# A nanobody interface on a helical surface of cofilin

## The target surface

The nanobody covers a largely helical surface of cofilin, an actin-binding protein, here from Basidiomycota. Hydrophobic side chains and small alanines lie among lysines on this surface. All structures and binding effects described here are computed, and none has been measured.

Target sequence: MYRLDRKSKYIIYAISDDSKEIVVEKVSEAQSYDDFLEDLPSGSCRYAVYDFEYCAEETEGKRNKLCFFTWSPDDAKIKNKMVYAASKRALREALVGIALEIQGTDASEVAYQTVLEKALKR

Starting nanobody sequence: EVQLVESGGGLVQPGGSLRLSCAASGGTPGGYFMGWFRQAPGKEREFVAAINPSGGSTAYADSVKGRFTISADNSKNTAYLQMNSLKPEDTAVYYCAKHDGDRDVDWGQGTLVTVSS

Computed backbone of the complex, before any changes:
């Protein structure tokens, strides 16, 4: 299950406790970016896909870009960081339609404004 | 731009020892980890050991804990894996890995370790 359906806003993925597979930890319909950020834990890595909504200059409509997040907080353990880094490609290759990739080790790197700035660059 | 060269693989009898080396050239400071993964035929690549060369912190897979020791020589930009009490199930291609925090993992080409009588 690698695509958001029409009701989902984001998916959180984790690597299983035995480090053998990537699993869906959460699928959420929450519309607030802050709700998404609360699902990125301290001390533990995750991947995520988020349907990022923003306004482009000079359009009245909103735009969406699928964002792939690699969350690797500075206080995560070495094994956790290395296993997630090594497994990233397998998940990324299974995802279709990703427009932006965001790598975050702290809140500033995944902040709304940081992602917005990347979404607006061409 | 980061290049990793492994060495030290070979054929060894059960109970034997090998020492793997991974020399890195290029790369960026900070957020730096070096480590080893291995892949046996027909199996997925699995974590073996990692080290943060700056602080010396280490981690090991349960299957190798107490038998393998990872170390680093920062002056040579090199990580080592001392493998003692080798078992047939340790047979695999061993890959060096380097991770700079916010980049993809860089991989070496692999070195074959065969544990067989």
């Amino acid at each position: 299950m690698y695509r958001l359906d029409r009701k989902s806003k984001y998916i959180i993925y984790a690597i299983s406790d035995d480090s053998k597979e990537i699993v869906v930890e959460k699928v959420s319909e929450a519309q607030s970016y802050d709700d998404f950020l609360e699902d990125l834990p301290s001390g533990s890595c995750r991947y995520a896909v988020y349907d990022f909504e923003y306004c482009a200059e000079e359009t009245e409509g909103k735009r969406n870009k699928l964002c792939f997040f690699t969350w690797s907080p500075d206080d995560a353990k070495i094994k956790n960081k290395m296993v997630y880094a090594a497994s990233k490609r397998a998940l990324r290759e299974a995802l279709v339609g990703i427009a932006l990739e965001i790598q975050g080790t702290d809140a500033s790197e995944v902040a709304y404004q940081t992602v917005l700035e990347k979404a607006l660059k061409r | 731009e980061v290049q990793l060269v492994e060495s030290g693989g070979g054929l060894v009898q059960p109970g034997g020892s090998l020492r793997l080396s991974c020399a890195a050239s290029g790369g960026t400071p900070g957020g730096y980890f070096m480590g080893w993964f291995r892949q046996a035929p027909g199996k997925e690549r699995e974590f073996v050991a990692a080290i943060n060369p700056s602080g010396g912190s280490t981690a090991y897979a349960d299957s190798v804990k107490g038998r393998f020791t990872i170390s680093a020589d920062n002056s040579k930009n090199t990580a080592y894996l001392q493998m003692n009490s080798l078992k047939p199930e340790d047979t695999a291609v061993y890959y060096c890995a380097k991770h700079d925090g916010d980049r993809d993992v860089d991989w070496g080409q692999g070195t074959l370790v065969t544990v067989s009588s």

Numbering is sequential along each chain and follows no antibody scheme.

In the starting design, the binder's Phe33 in CDR1 rests against target Ile78, Lys81 and Met82. In CDR2, Ala50 meets target Ile78 and Met82, and Ala59 meets Lys79. Framework residues Phe37, Phe47 and Trp107 together cover target Lys79, Met82, Val83 and Ala86. In CDR3, His99 contacts target Ala85, Val105 contacts Ala85 and Ala86, and Asp104 forms a salt bridge with Lys88.

## The helical face from target Ile78 to Lys88

The first variant changes the binder's glycine 35 to phenylalanine and aspartate 104 to tyrosine, and it ranks far worse than the starting design. Gly35 in CDR1 only grazes target Met82, while Asp104 pairs with Lys88. The variant cannot be placed reliably on cofilin. Crowding at position 35 and the missing negative charge are both plausible causes.

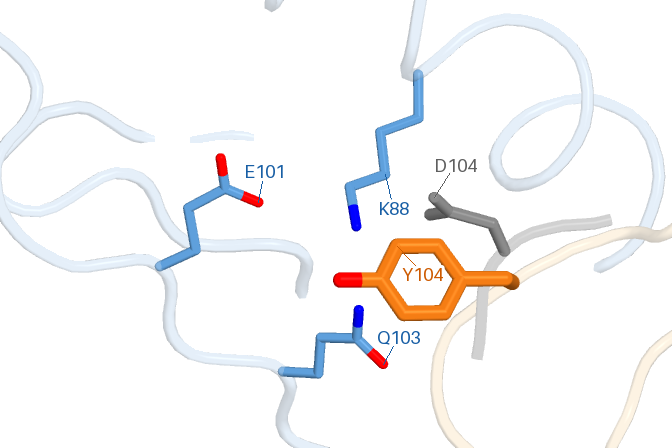
Aspartate 104 to tyrosine, overlaid on the earlier pose, with the old side chain gray, the new one orange, and target Lys88, Glu101 and Gln103 blue. The close-ups each come from a single predicted structure, whose polar contacts are dashed; the discussion ignores those that don't recur across predictions.

With alanine 50 to glutamate and valine 105 to methionine, predicted affinity falls sharply. Both original side chains lie against nonpolar target residues, and no dependable binding geometry emerges for their replacements. Glutamate may bury a charge beside target Ile78 and Met82, although the longer methionine could also interfere.

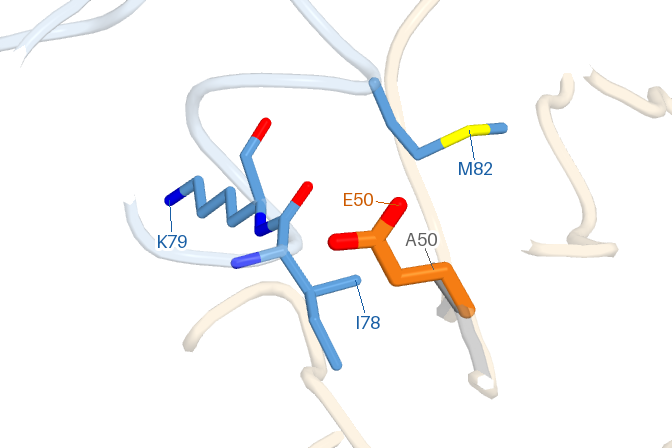
Alanine 50 to glutamate, overlaid on the earlier pose beside target Ile78, Lys79 and Met82.

A variant carrying glycine 35 to aspartate and asparagine 52 to tyrosine comes out far behind in the prediction. Gly35 and CDR2 residue Asn52 make only marginal contact with target Met82 and Ile78, respectively, and the variant's placement is uncertain. With so little contact to lose, the added charge or bulk is the likelier problem.

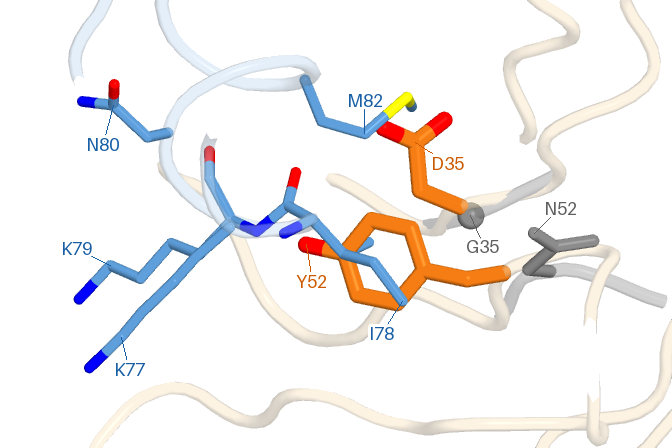
Asparagine 52 to tyrosine and glycine 35 to aspartate, overlaid on the earlier pose near target Ile78, Lys79 and Met82.

Changing glycine 35 to leucine and alanine 59 to arginine also ranks far worse. No reliable complex is predicted. Arginine would put a long, positive side chain where alanine touches target Lys79, and leucine, like the earlier replacements of Gly35, may need more room than exists near Met82.

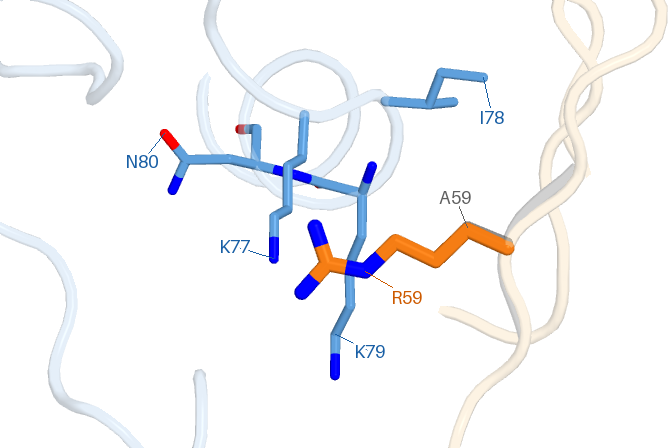
Alanine 59 to arginine, overlaid on the earlier pose beside target Lys77, Ile78, Lys79 and Asn80.

## CDR3 and the neighboring strands

For arginine 103 to leucine together with valine 105 to leucine, predicted affinity rises sharply. Arg103 in CDR3 scarcely reaches target Gln103, whereas Leu103 settles against Thr70, Ser72, Gln103 and Thr105. Leu105 keeps valine's contacts with target Ala85 and Ala86 and adds Met82, although the binder's His99 loses Ala85. Broader packing probably explains the gain, but neither leucine can be credited alone. Both are carried forward in the best design so far.

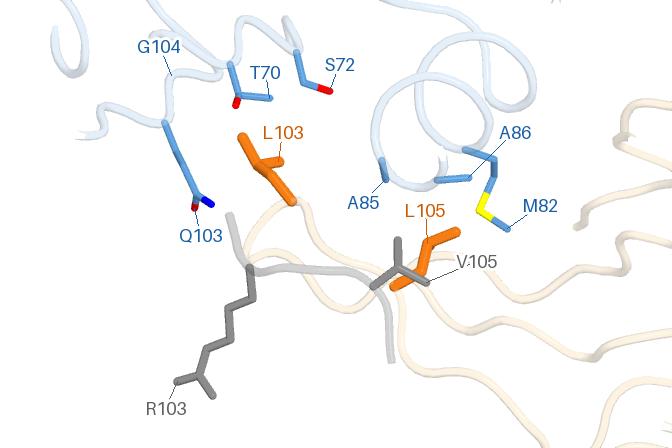
Arginine 103 to leucine and valine 105 to leucine, with target Thr70, Ser72, Met82, Ala85, Ala86 and Gln103.

The next variant, aspartate 102 to serine with leucine 105 to aspartate, ranks far worse than this new design. Beforehand, Asp102 in CDR3 has a backbone hydrogen bond with target Gln103, and Leu105 covers Met82, Ala85 and Ala86. The new contacts cannot be assigned with confidence, but a carboxylate would be poorly solvated against that nonpolar patch.

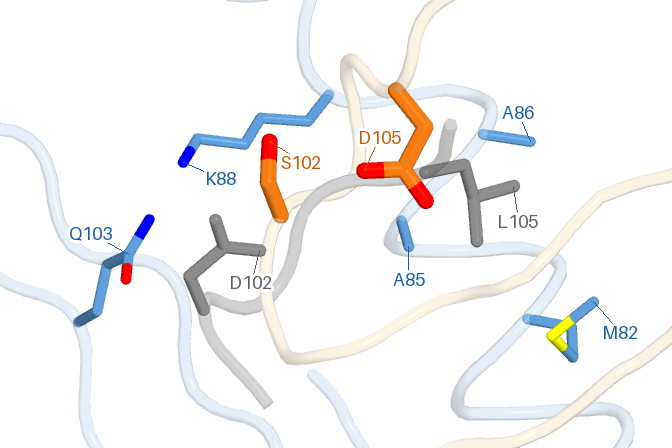
Leucine 105 to aspartate and aspartate 102 to serine, overlaid on the earlier pose with target Met82, Ala85, Ala86 and Gln103.

## The loops around target Ile78 and Met82

Serine 57 to glycine and histidine 99 to leucine leave predicted affinity about level. Position 57 in CDR2 skims target Ile78 either way. His99 touches target Met82, and Leu99 extends this to Lys81 and Ala85, yet the wider contact brings no net benefit. Neither replacement is kept.

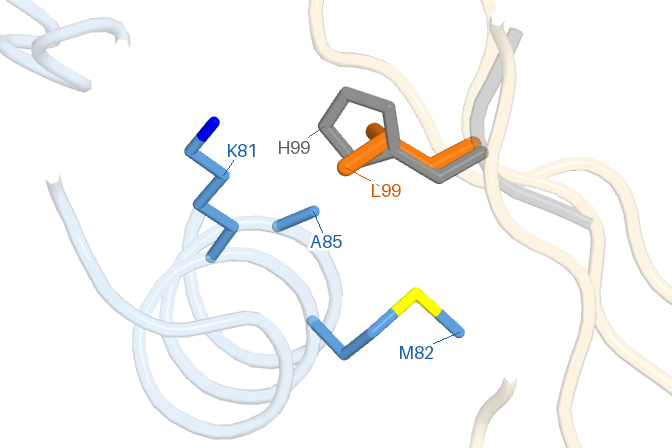
Histidine 99 to leucine, with target Lys81, Met82 and Ala85.

Combining isoleucine 51 to tyrosine with histidine 99 to phenylalanine puts the variant far behind in the prediction. Phe99 reaches target Lys81, Met82 and Ala85, as leucine does, and position 51 in CDR2 has no persistent target contact before or after. The contacts do not explain the decline; tyrosine may disturb the nanobody's own packing.

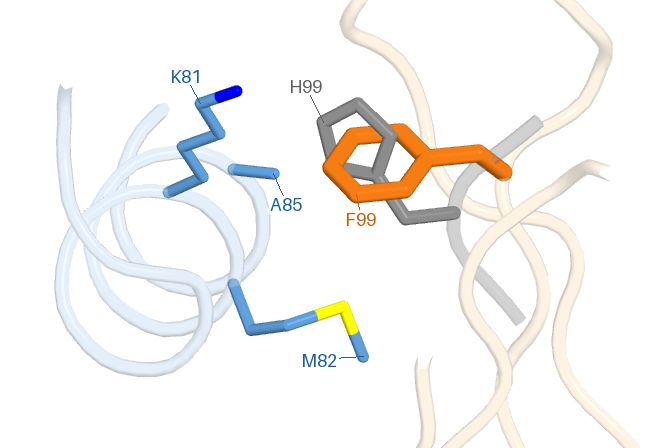
Histidine 99 to phenylalanine, with target Lys81, Met82 and Ala85.

With methionine 34 to phenylalanine and threonine 58 to tryptophan, the design ranks far worse. Position 34 in CDR1 still only brushes target Met82, and position 58 in CDR2 only brushes Ile78. These contacts offer no explanation, though either replacement could alter the support for its loop.

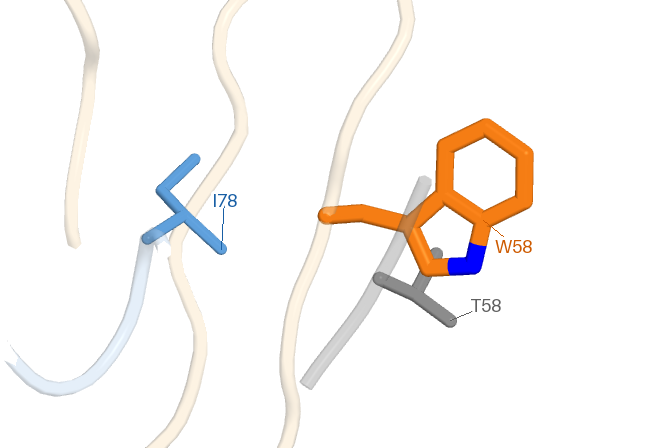
Threonine 58 to tryptophan, with target Ile78.

When glycine 35 to aspartate accompanies leucine 105 to histidine, predicted affinity falls steeply. The variant has no trustworthy placement. Both replacements would bring polar groups near target Met82, and histidine gives up the aliphatic surface that covers Ala85 and Ala86, so either could be responsible.

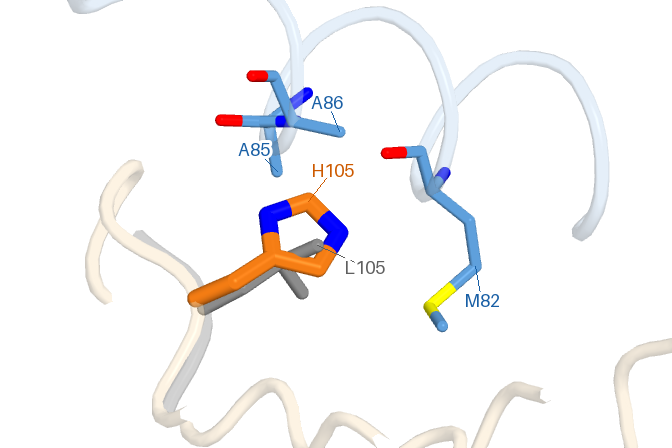
Leucine 105 to histidine, overlaid on the earlier pose beside target Met82, Ala85 and Ala86.

Phenylalanine 33 to tryptophan with histidine 99 to phenylalanine ranks about the same as the best design so far and is not retained. Trp33 keeps target Ile78 but loses Lys81, and the binder's Ala59 loses Lys79. Phe99 spreads over target Ile78, Lys81, Met82 and Ala85, perhaps offsetting those losses. Its tolerance here points toward Tyr51 as the liability in the earlier pairing, without proving it.

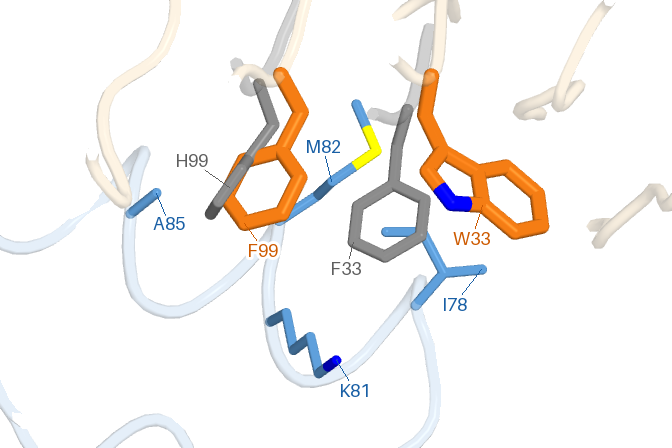
Histidine 99 to phenylalanine and phenylalanine 33 to tryptophan, with target Ile78, Lys81, Met82 and Ala85.

The variant with alanine 59 to tyrosine and aspartate 104 to threonine comes out far behind in the prediction. Its binding geometry is unresolved. Threonine cannot reproduce the salt bridge to target Lys88, and tyrosine may be too large for alanine's place beside Lys79.

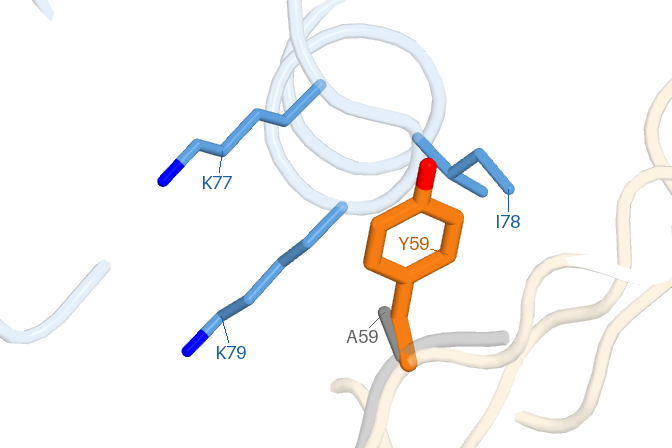
Alanine 59 to tyrosine, overlaid on the earlier pose beside target Lys77, Ile78 and Lys79.

After threonine 58 to serine and leucine 105 to proline, predicted affinity falls by a large margin. Position 58 stays at the fringe of target Ile78, while Pro105 keeps Ala85 and Ala86 but loses Met82. This modest change may matter less than proline's constraint on the CDR3 backbone, and an effect of serine cannot be excluded.

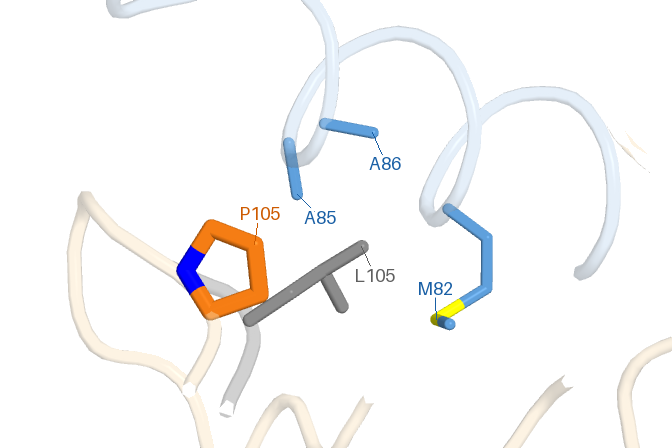
Leucine 105 to proline, with target Met82, Ala85 and Ala86.

Methionine 34 to valine with isoleucine 51 to tryptophan ranks far worse. Position 34 remains marginal to target Met82, Trp51 just reaches Ile78, and the binder's Ala50 shifts its contact from Met82 to Ile78. Residues 34 and 51 usually face a nanobody's core, so the shift may reflect disturbed internal packing.

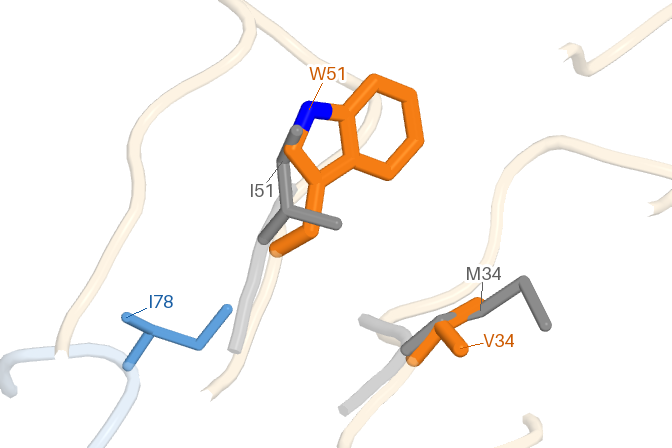
Methionine 34 to valine and isoleucine 51 to tryptophan, with target Ile78.

## The central patch and its rim

A variant with phenylalanine 33 to leucine and aspartate 102 to tyrosine comes out ahead in the prediction. Phe33 at this stage contacts target Ile78 and Lys81, and Leu33 adds Met82. In place of the backbone hydrogen bond to target Gln103, Tyr102 lies against Gln103, Thr105 and Glu109 and hydrogen bonds to Glu109. The binder's Ala59 also gains target Ile78, His99 gains Lys81, and Leu103 exchanges Gln103 for Tyr47.

A ring bearing a hydroxyl plausibly suits this polar, partly acidic rim better than a carboxylate does, and leucine may fit the helical face more closely. Their shares cannot be separated, and both enter the best design so far.

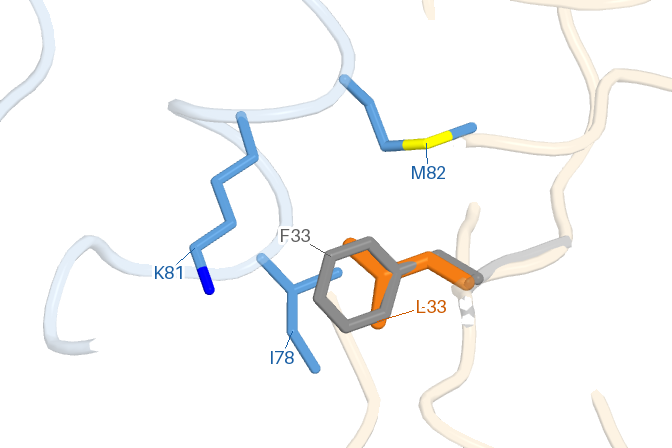
Phenylalanine 33 to leucine, with target Ile78, Lys81 and Met82.

Glycine 101 to aspartate and leucine 105 to isoleucine produce essentially no change in predicted affinity and are not adopted. Position 101 in CDR3 remains in glancing contact with target Ser72 and Thr105, while Ile105 keeps Ala85 and Ala86 but loses Met82. Nearby, the binder's His99 gains target Ala85, and Tyr102 gains a backbone hydrogen bond to Gln103. Leu103 trades target Tyr47 for Lys81 and loses a backbone hydrogen bond to Lys88. These changes may cancel.

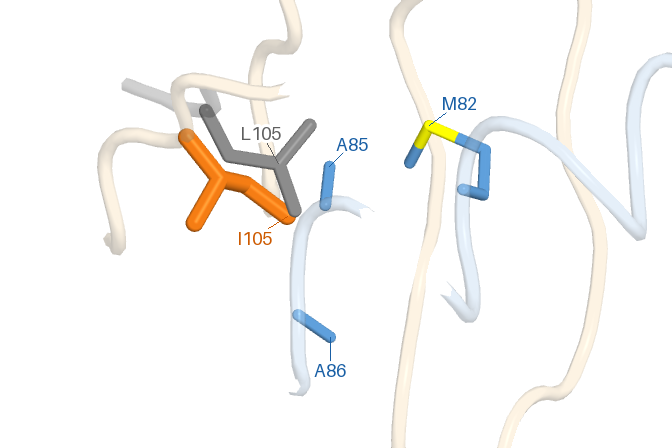
Leucine 105 to isoleucine, with target Met82, Ala85 and Ala86.

With serine 57 to lysine and alanine 59 to glycine, the variant ranks about level, and the best design so far stands. Lys57, like serine, hardly engages target Ile78. Gly59 gives up alanine's packing against Ile78 and Lys79, which suggests that these contacts contribute little.

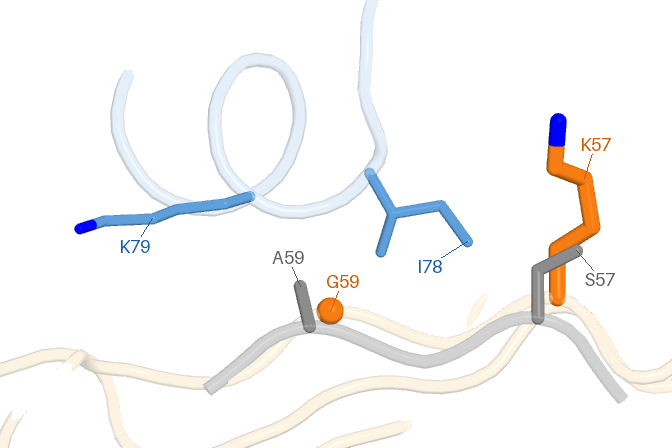
Alanine 59 to glycine and serine 57 to lysine, with target Ile78 and Lys79.

For histidine 99 to alanine with glycine 101 to aspartate, predicted affinity rises, and both replacements are carried forward. Ala99 gives up histidine's packing against target Lys81 and Met82, only grazing Met82 and Ala85, while Asp101 now makes a backbone hydrogen bond with Ser72. The binder's Tyr102 gains backbone hydrogen bonds to target Lys88 and Gln103. Leu103 gains target Lys81 but loses Tyr47, Thr70 and its backbone bond to Lys88.

Asp101 brings no net gain when paired with Ile105. One interpretation is that a smaller residue at 99 lets CDR3 settle into a more favorable arrangement, but alanine is not tested alone.

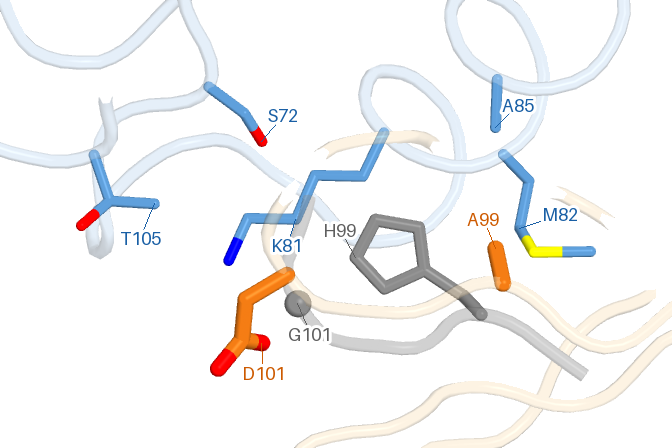
Histidine 99 to alanine and glycine 101 to aspartate, with target Ser72, Lys81, Met82, Ala85 and Thr105.

Tyrosine 32 to proline with aspartate 104 to glutamate comes out roughly even in the prediction and is not kept. Neither residue at position 32 in CDR1 holds a lasting target contact. Glu104 preserves aspartate's salt bridge with target Lys88 and hydrogen bond to Gln103, although the binder's Tyr102 loses its backbone bond to Lys88. The conserved charge probably explains why the longer side chain is tolerated.

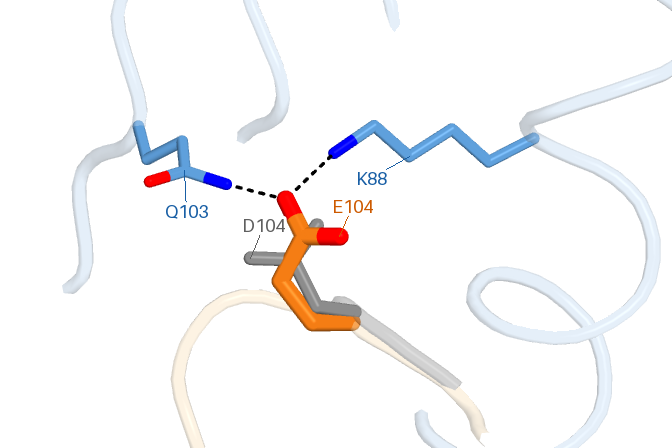
Aspartate 104 to glutamate, with target Lys88 and Gln103.

## The complete interface

The best design overall carries phenylalanine 33 to leucine, histidine 99 to alanine, glycine 101 to aspartate, aspartate 102 to tyrosine, arginine 103 to leucine and valine 105 to leucine. It ranks far better than the starting design, and its interface is predicted with confidence.

Final nanobody sequence: EVQLVESGGGLVQPGGSLRLSCAASGGTPGGYLMGWFRQAPGKEREFVAAINPSGGSTAYADSVKGRFTISADNSKNTAYLQMNSLKPEDTAVYYCAKADDYLDLDWGQGTLVTVSS

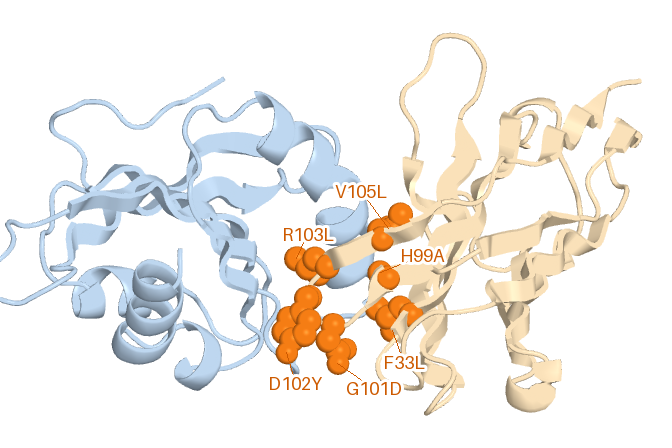
The final complex, with cofilin pale blue, the nanobody pale orange, and side chains that differ from the start as orange spheres.

The predictions favor a hydrophobic cover for cofilin's helical face. The binder's Leu33, Phe37, Phe47 and Ala59 surround target Ile78, Lys79 and Met82, while Leu105 and Trp107 cover the patch at Ala85 and Ala86. An aliphatic side chain suits position 105, and likewise position 103, where leucine ends up against target Ser72, Lys81, Tyr84 and Ala85.

At the rim, they favor an acidic residue at binder position 104 facing target Lys88, and tyrosine at 102 reaching Glu109. Alanine at 99 paired with aspartate at 101 accompanies further backbone hydrogen bonding, whereas variants with larger hydrophobic residues at 99 add contacts without raising predicted affinity.

The predictions disfavor variants that enlarge the binder's Gly35, place charge at 50 or bulk at 59, remove the acid at 104, or put a polar residue or proline at 105. Variants altered at 34, 51, 52 or 58 also rank far worse despite little target contact there. Because every replacement is tested with a partner, these preferences for single positions remain inferences.